# Edits to a nanobody modelled against a Ruminococcus helix-turn-helix regulator

Target sequence: MKQTGLESISKAAGVSSQHLCRLFRQTLNCRPMEYITKRNIQAAKMLLAETQKTIDQIAGETGFCDSSYFCKIFQRFESITPSQFRSIEQAL

Starting nanobody (VHH): QVQLQESGGGLVQPGGSLRLSCAASGSVSGIRLMGWYRQAPGKQREQVATINTRGKTNYADSVKGRFTISRDNAKNTVYLQMNSLKPEDTAVYYCNAAEAISRRRYSSSWGQGTQVTVSS

Co-folded model of the target and the binder:
């Protein structure tokens, strides 16, 4: 996926990505929010492996407003930091 | 399961040098990245340097040009050569290894740490 589905959906629906994110939270159970977070982490893994975007850019593009929180959540799901993940996946 | 043992810490004067070693043992074949992290009192742990299986290194800006990470694959050991040490480098230094569990899935192991103190 070359871009997160959130940006594509928000453009098609005529609302901001932040507004669309709030709508998903309002209509979903707490369990579904964990599911959405996992999907965002999977998208971040692709960007870390395949691009040179900064950690801040990746956090924002994958639905995290704060890069510190992104790193914490990433490590919770993946056991290693985004920087470590990139260092392994982008071997010379 | 990977076990990590650090050594080489100590007390050194500003401008001095130390060489840290981290020996990995156990199931080491899955290791994909090794590195050094440090934690000063009251601060969060920070990345200092990493080296991957192809020898690619990364350094924190604060240590570039002064610290060098290297690897001896035969001994499953990584080293951190620390030159031009400053009081700000005082911290407990931890070794970390990231090992593959499966495709794009990793786990992390930590050593117990070795103290580096830079003081006159």
């Amino acid at each position: 996926m070359k871009q997160t589905g959130l940006e594509s959906i928000s453009k098609a629906a005529g609302v901001s990505s932040q507004h669309l994110c709030r709508l998903f939270r309002q209509t979903l159970n707490c369990r579904p929010m964990e599911y959405i977070t996992k999907r965002n982490i999977q998208a971040a893994k692709m960007l870390l492996a395949e691009t040179q975007k900064t950690i801040d850019q990746i956090a924002g593009e994958t639905g995290f407003c704060d890069s510190s929180y992104f790193c914490k959540i990433f490590q919770r799901f993946e056991s290693i930091t985004p920087s470590q993940f990139r260092s392994i996946e982008q071997a010379l | 399961q990977v076990q990590l043992q650090e050594s080489g810490g100590g007390l050194v004067q500003p401008g001095g040098s130390l060489r840290l070693s981290c020996a990995a043992s156990g199931s080491v074949s899955g290791i994909r990245l090794m590195g050094w992290y440090r934690q000063a009192p009251g601060k969060q742990r920070e990345q200092v340097a990493t080296i991957n299986t192809r020898g690619k290194t990364n350094y924190a800006d604060s240590v570039k040009g002064r610290f060098t990470i290297s690897r001896d694959n035969a001994k499953n050991t990584v080293y951190l050569q620390m030159n031009s040490l400053k009081p700000e480098d005082t911290a407990v230094y931890y070794c970390n290894a990231a090992e593959a569990i499966s495709r794009r899935r990793y786990s992390s192991s930590w050593g117990q740490g070795t103290q580096v103190t830079v003081s006159s």

The target was a helix-turn-helix transcriptional regulator from Ruminococcus, possibly a single domain of it. All structures and binding outcomes described here are computational predictions, not experimental measurements. Nanobody residues are numbered sequentially, without an antibody numbering scheme.

The site lay mainly at the target's C-terminal end, from I80 to L92, with K45 contributed by another helix. In the starting model, R32 and L33 of the nanobody's CDR1 rested on target I88, while framework Y37 and CDR3 residue N96 hydrogen-bonded to target Q84. CDR2 met target S87, A91 and L92, and CDR3 covered I80, F85, I88 and E89. Each variant was made from, and compared with, the best design so far, called the working design.

## R32→Q + L33→I + Y106→V

This variant was strongly disfavored by the calculation. In CDR3, Y106 had lain against target I80, F85 and I88 and hydrogen-bonded to E89. Valine has neither the reach nor the hydroxyl to do both. No reliable pose emerged, however, so the effect could not be separated from the two CDR1 edits beside target I88.

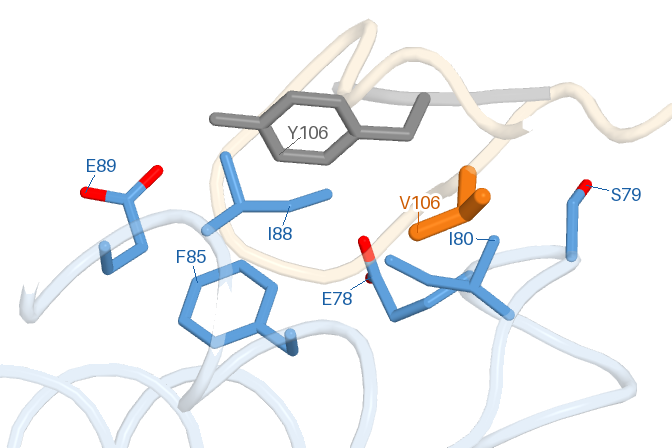
Y106→V overlaid on the earlier pose near target I80, F85, I88 and E89, with the old side chain gray, the new one orange and target residues blue. Dashes in these pictures mark polar contacts in a single prediction; only those that persist from model to model count as bonds in the text.

## R32→Q + R54→P + R104→P

Predicted binding was reduced. Glutamine at 32 still rested on target I88. In CDR2, proline at 54 kept target A91 but lost the arginine's packing and backbone hydrogen bond with L92. In CDR3, R104 had hydrogen-bonded through its backbone to target K45, packed on F85 and formed a salt bridge with E89. Proline, which lacks both charge and a backbone NH, only grazed K45, E78 and F85. The losses at 54 and 104 plausibly explained the decline.

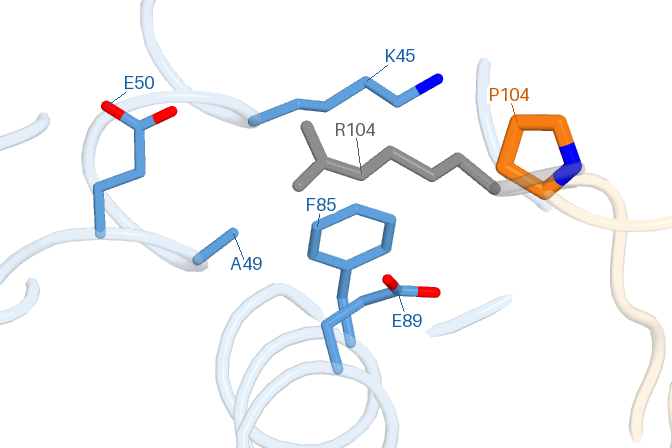
R104→P beside target K45, F85 and E89.

## L33→K + R54→K + Y106→F

The calculation judged these edits highly deleterious and could not place the nanobody with confidence. Lysine at 33 put a charge where leucine had met target Q84, S87 and I88. Lysine at 54 retained the charge with a shorter reach, and phenylalanine at 106 retained the ring without the hydroxyl that had bonded to target E89. Any of these could have contributed.

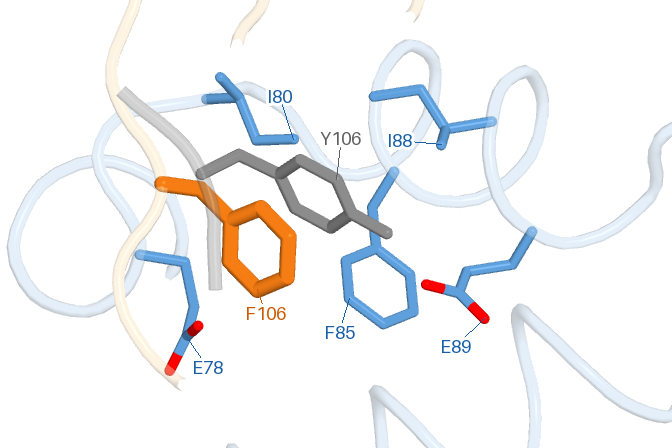
Y106→F superimposed on the earlier pose, with target I80, F85, I88 and E89.

## R32→G + L33→I + S108→T

Predicted binding fell sharply, and the model gave no dependable pose. Glycine removed the side chain that had lain on target I88, while isoleucine moved the branch at 33 closer to the backbone, possibly spoiling its fit against the target helix. S108 in CDR3 had only brushed target S79 and I80.

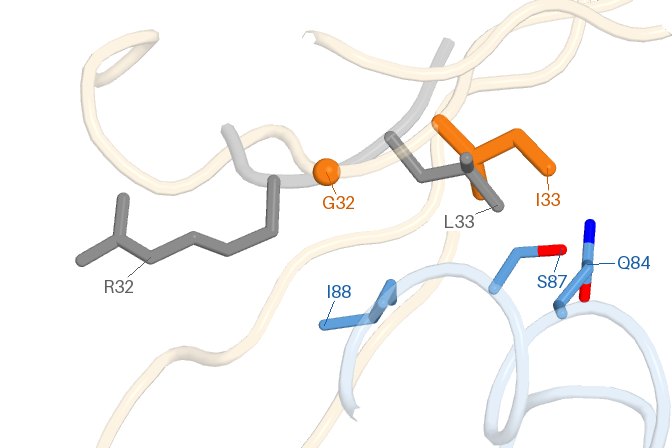
L33→I and R32→G next to target Q84, S87 and I88.

## R54→L + R104→D + Y106→I

This combination was heavily disfavored by the calculation. All three edits removed groups that had made polar contacts with the target: with the L92 backbone at position 54, and with E89 at 104 and 106. Aspartate at 104 would also be expected to repel E89, although the pose was too uncertain to show this.

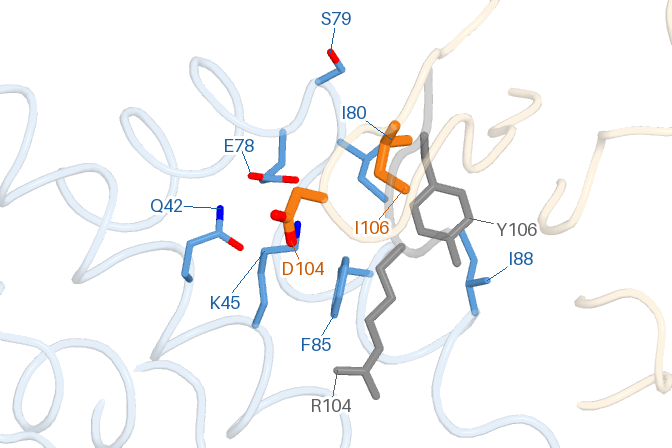
Y106→I and R104→D laid onto the earlier pose, near target K45, I80, F85 and I88.

## T53→I + E99→V + S107→T

Predicted binding was improved, and this variant became the working design. The contacts did little to explain why. Isoleucine at 53 in CDR2 gained a faint contact with target L92, while the neighboring R54 stopped packing on it. In CDR3, threonine at 107 skimmed target S79 and I80 as serine had, and position 99 made no lasting contact before or after. Removing a charge at 99, or adding β-branched residues, may have favored the bound loop shapes.

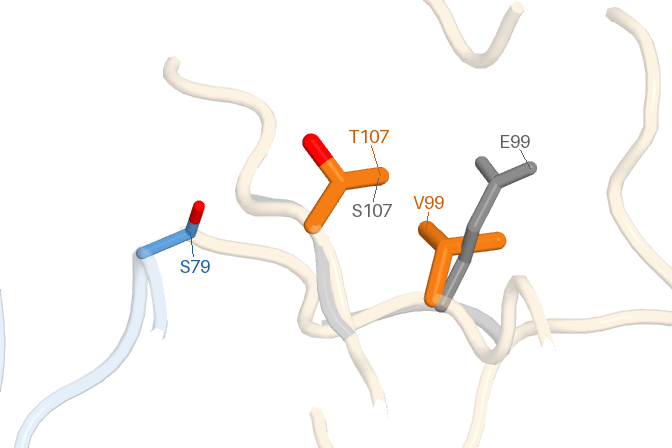
S107→T and E99→V, shown with target S79.

## R32→H + L33→Y + R104→I

These edits were predicted to be strongly deleterious, leaving no trustworthy pose. Rings replaced both CDR1 residues over target I88, and tyrosine may have been too bulky for position 33. Isoleucine at 104 could offer nonpolar surface to target F85 but could not pair with E89.

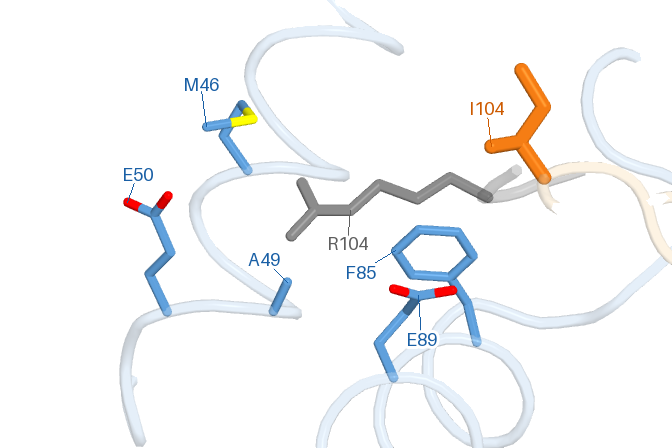
R104→I among target M46, A49, E50, F85 and E89.

## R32→M + N58→Q + A98→E

A large reduction in binding was predicted, with the nanobody's position unresolved. A98 in CDR3 had sat just within reach of target I80 and I88, so glutamate may have forced a charge against nonpolar surface. Methionine removed the charge at 32, and glutamine lengthened a CDR2 residue that by then only brushed target S87.

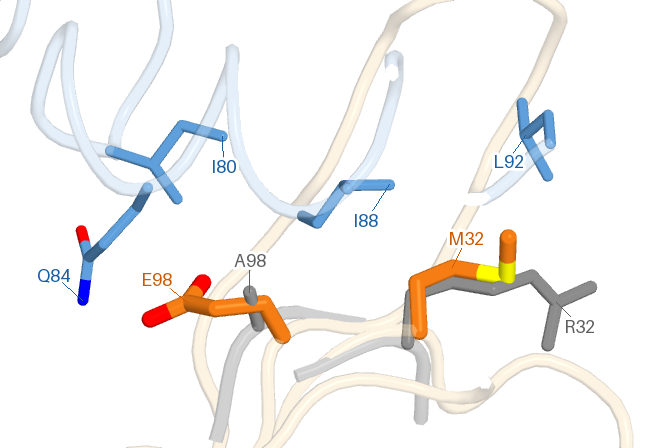
A98→E and R32→M with target I80, Q84, I88 and L92.

## A98→Y + Y106→F + S108→A

The calculation strongly disfavored this variant and settled on no convincing pose. Tyrosine at 98 may have crowded target I80 and I88, which the ring at 106 already covered. The other edits each deleted a hydroxyl, one bonded to target E89 and the other at the margin near S79.

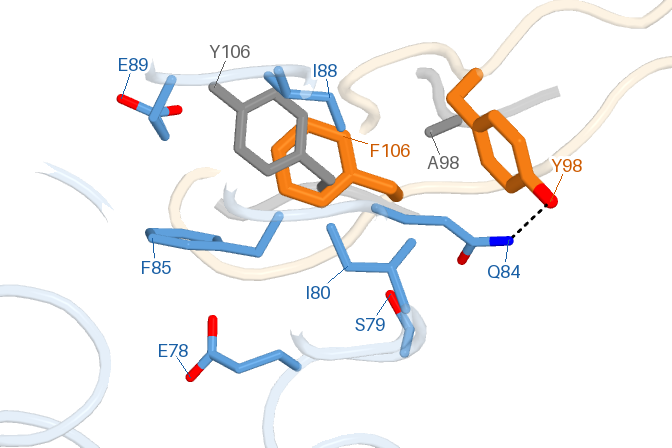
Y106→F and A98→Y around target I80, F85, I88 and E89.

## I53→V + N96→L + Y106→G

Predicted binding was greatly reduced. Leucine at 96 could not reproduce the asparagine's hydrogen bond to target Q84, and glycine at 106 removed the whole ring from the I80, F85 and I88 patch. Shortening residue 53 near target L92 seemed a lesser change, though no reliable pose was available to confirm it.

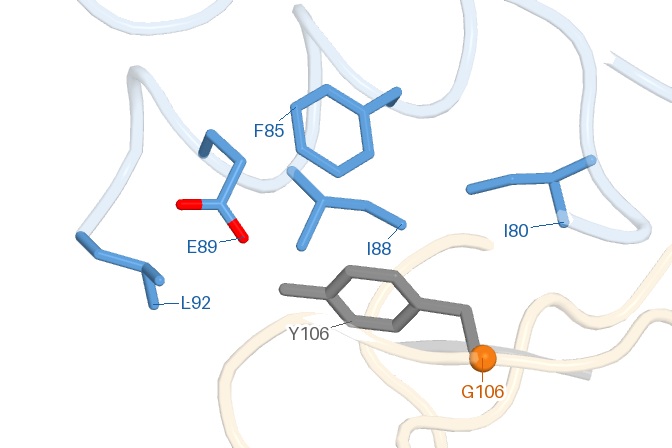
Y106→G overlaid on the earlier pose, facing target I80, F85, I88 and E89.

## R32→D + R54→H + R105→K

The variant was disfavored by the calculation, for reasons its contacts left unclear. Aspartate at 32 still lay on target I88, and histidine at 54 added L92 to the contact with A91. In CDR3, R105 had only grazed target K45 and E78, whereas lysine formed a salt bridge with E78 but came close to the like-charged K45. That repulsion, or the two positive charges lost at 32 and 54, may have outweighed the additions.

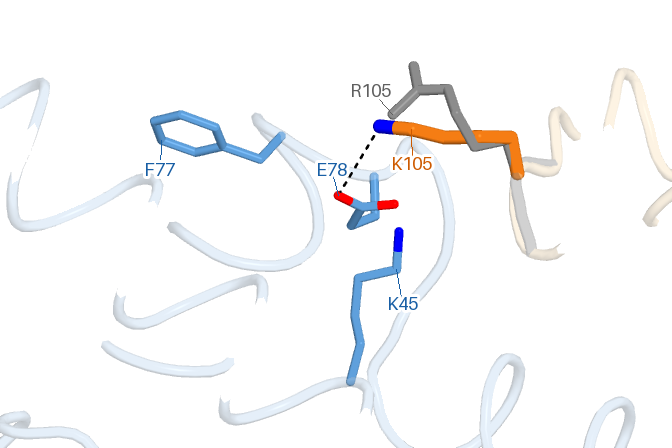
R105→K with target K45, F77 and E78.

## R32→F + R54→G + Y106→E

The predicted effect was severely deleterious, and the binding mode became uncertain. Glutamate at 106 would place a negative charge on a nonpolar patch beside target E89. Glycine at 54 also removed the side chain resting on target A91, and phenylalanine brought a rigid ring to position 32 near I88.

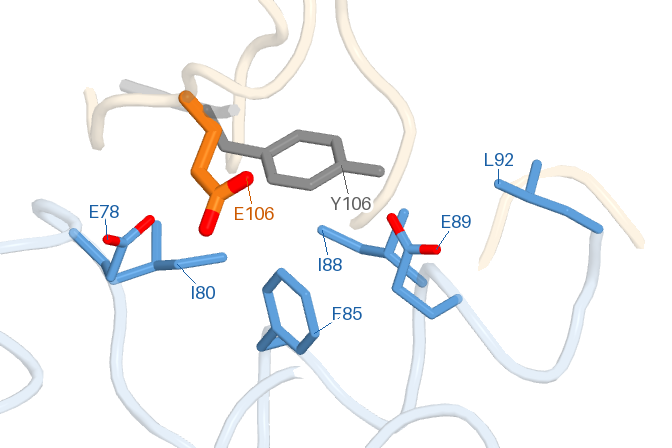
Y106→E superimposed on the earlier pose, near target I80, F85, I88 and E89.

## R32→I + N52→Y + R105→Y

Predicted binding dropped steeply, again without a credible pose. N52 in CDR2 had hydrogen-bonded to the backbone of target S87 and packed on A91, a close fit that tyrosine probably could not copy. The other edits replaced flexible arginines beside target I88 and near K45 and E78, and their share of the loss was unknown.

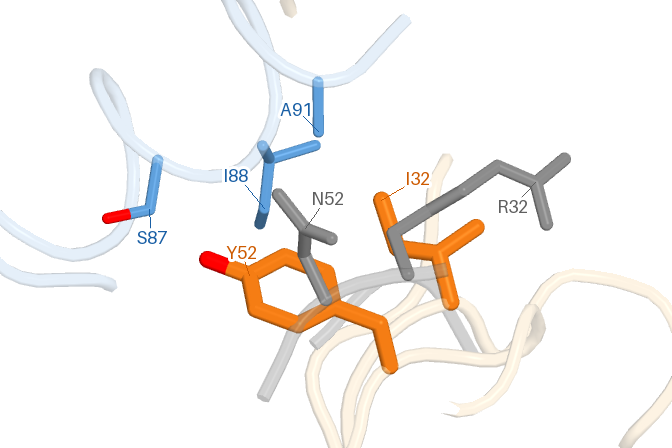
N52→Y and R32→I alongside target S87, I88 and A91.

## I53→T + V99→L + T107→S

Predicted binding was essentially unchanged, and the working design was retained. Threonine at 53 gave up the faint contact with target L92, serine at 107 still skimmed S79 and I80, and leucine at 99 made no steady contact. Because 53 and 107 had reverted to their starting residues, the earlier gain seemed more likely to have come from replacing E99 with a nonpolar residue, perhaps through an effect on CDR3 itself.

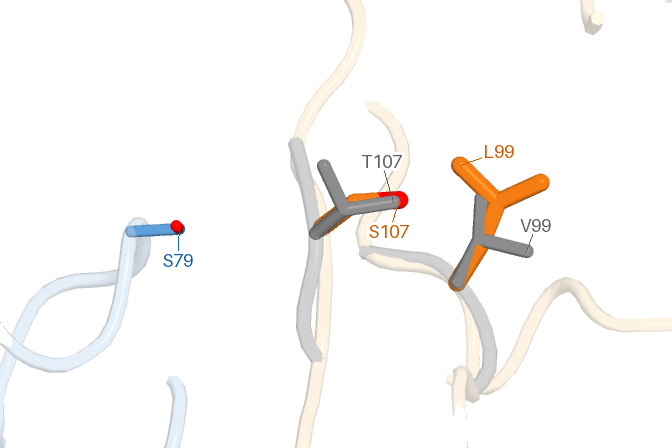
T107→S and V99→L, shown with target S79.

## L33→M + K56→E + A98→P

The calculation favored this variant, which became the working design. Proline at 98 packed on target I80 and I88, which alanine had scarcely reached. Its compact nonpolar ring plausibly filled the gap and stiffened CDR3. Methionine at 33 kept target Q84 and I88 but no longer packed on S87, and position 56 in CDR2 made no steady contact as either lysine or glutamate. The proline offered the clearest explanation, although it was not tested alone.

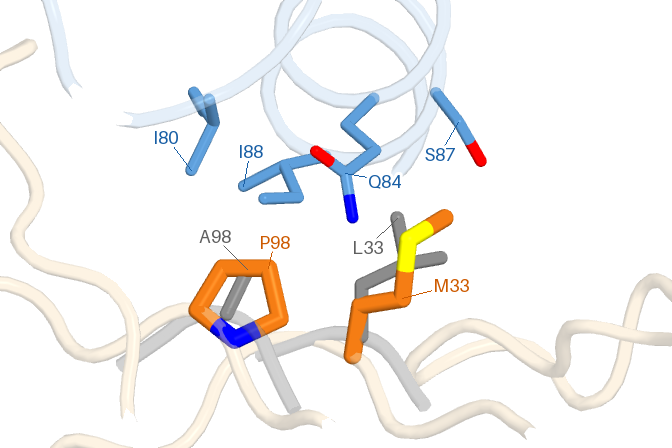
L33→M and A98→P against target I80, Q84, S87 and I88.

## G30→R + R32→G + G55→D

These edits were predicted to be roughly neutral and were not carried forward. Positions 30 in CDR1 and 55 in CDR2 had no lasting target contact before or after, and glycine at 32 kept only a slight contact with target I88. The packing of R32 therefore appeared dispensable in this setting, unless the other edits compensated.

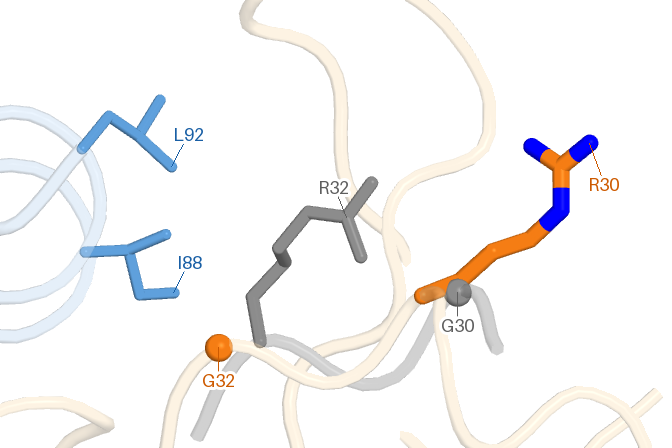
R32→G and G30→R near target I88 and L92.

## The resulting design

The best design carried L33→M + T53→I + K56→E + A98→P + E99→V + S107→T. Its predicted binding was improved over the start, and its interface was modelled with moderate confidence.

Final sequence: QVQLQESGGGLVQPGGSLRLSCAASGSVSGIRMMGWYRQAPGKQREQVATINIRGETNYADSVKGRFTISRDNAKNTVYLQMNSLKPEDTAVYYCNAPVAISRRRYTSSWGQGTQVTVSS

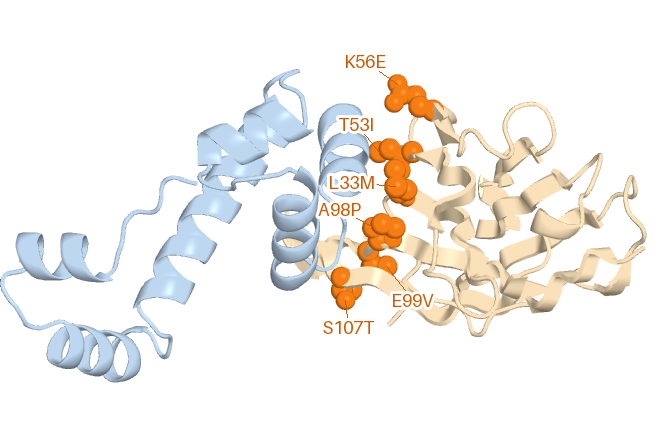
The final complex, with the target pale blue, the nanobody pale orange and side chains that differ from the start as orange spheres.

## What the predictions favored at this site

The predictions favored nonpolar cover for target I80, F85 and I88, edged with polar contacts. Nanobody Y106 supplied both, with its ring on that patch and its hydroxyl bonded to target E89. Every variant that replaced it was strongly disfavored, though each carried other edits. R104 likewise packed on target F85 and formed salt bridges with E89 and, in the final model, E50. These positions appeared to need tyrosine and arginine, and acidic residues looked particularly unsuitable.

Beside target I88, the calculation favored compact proline at 98 and flexible, nonpolar methionine at 33. Variants with charged or aromatic residues at either position, or isoleucine at 33, fared poorly. The favored designs also kept the hydrogen bonds from nanobody Y37 and N96 to target Q84 and from N52 to S87, with R54 against A91. Outside the contacts, a nonpolar residue at 99 seemed preferable to glutamate, while positions 30, 32 and 55 showed some tolerance. The main things to avoid, on these predictions, were stripping the partners of target E89 and putting charge or excess bulk against the I80 and I88 patch.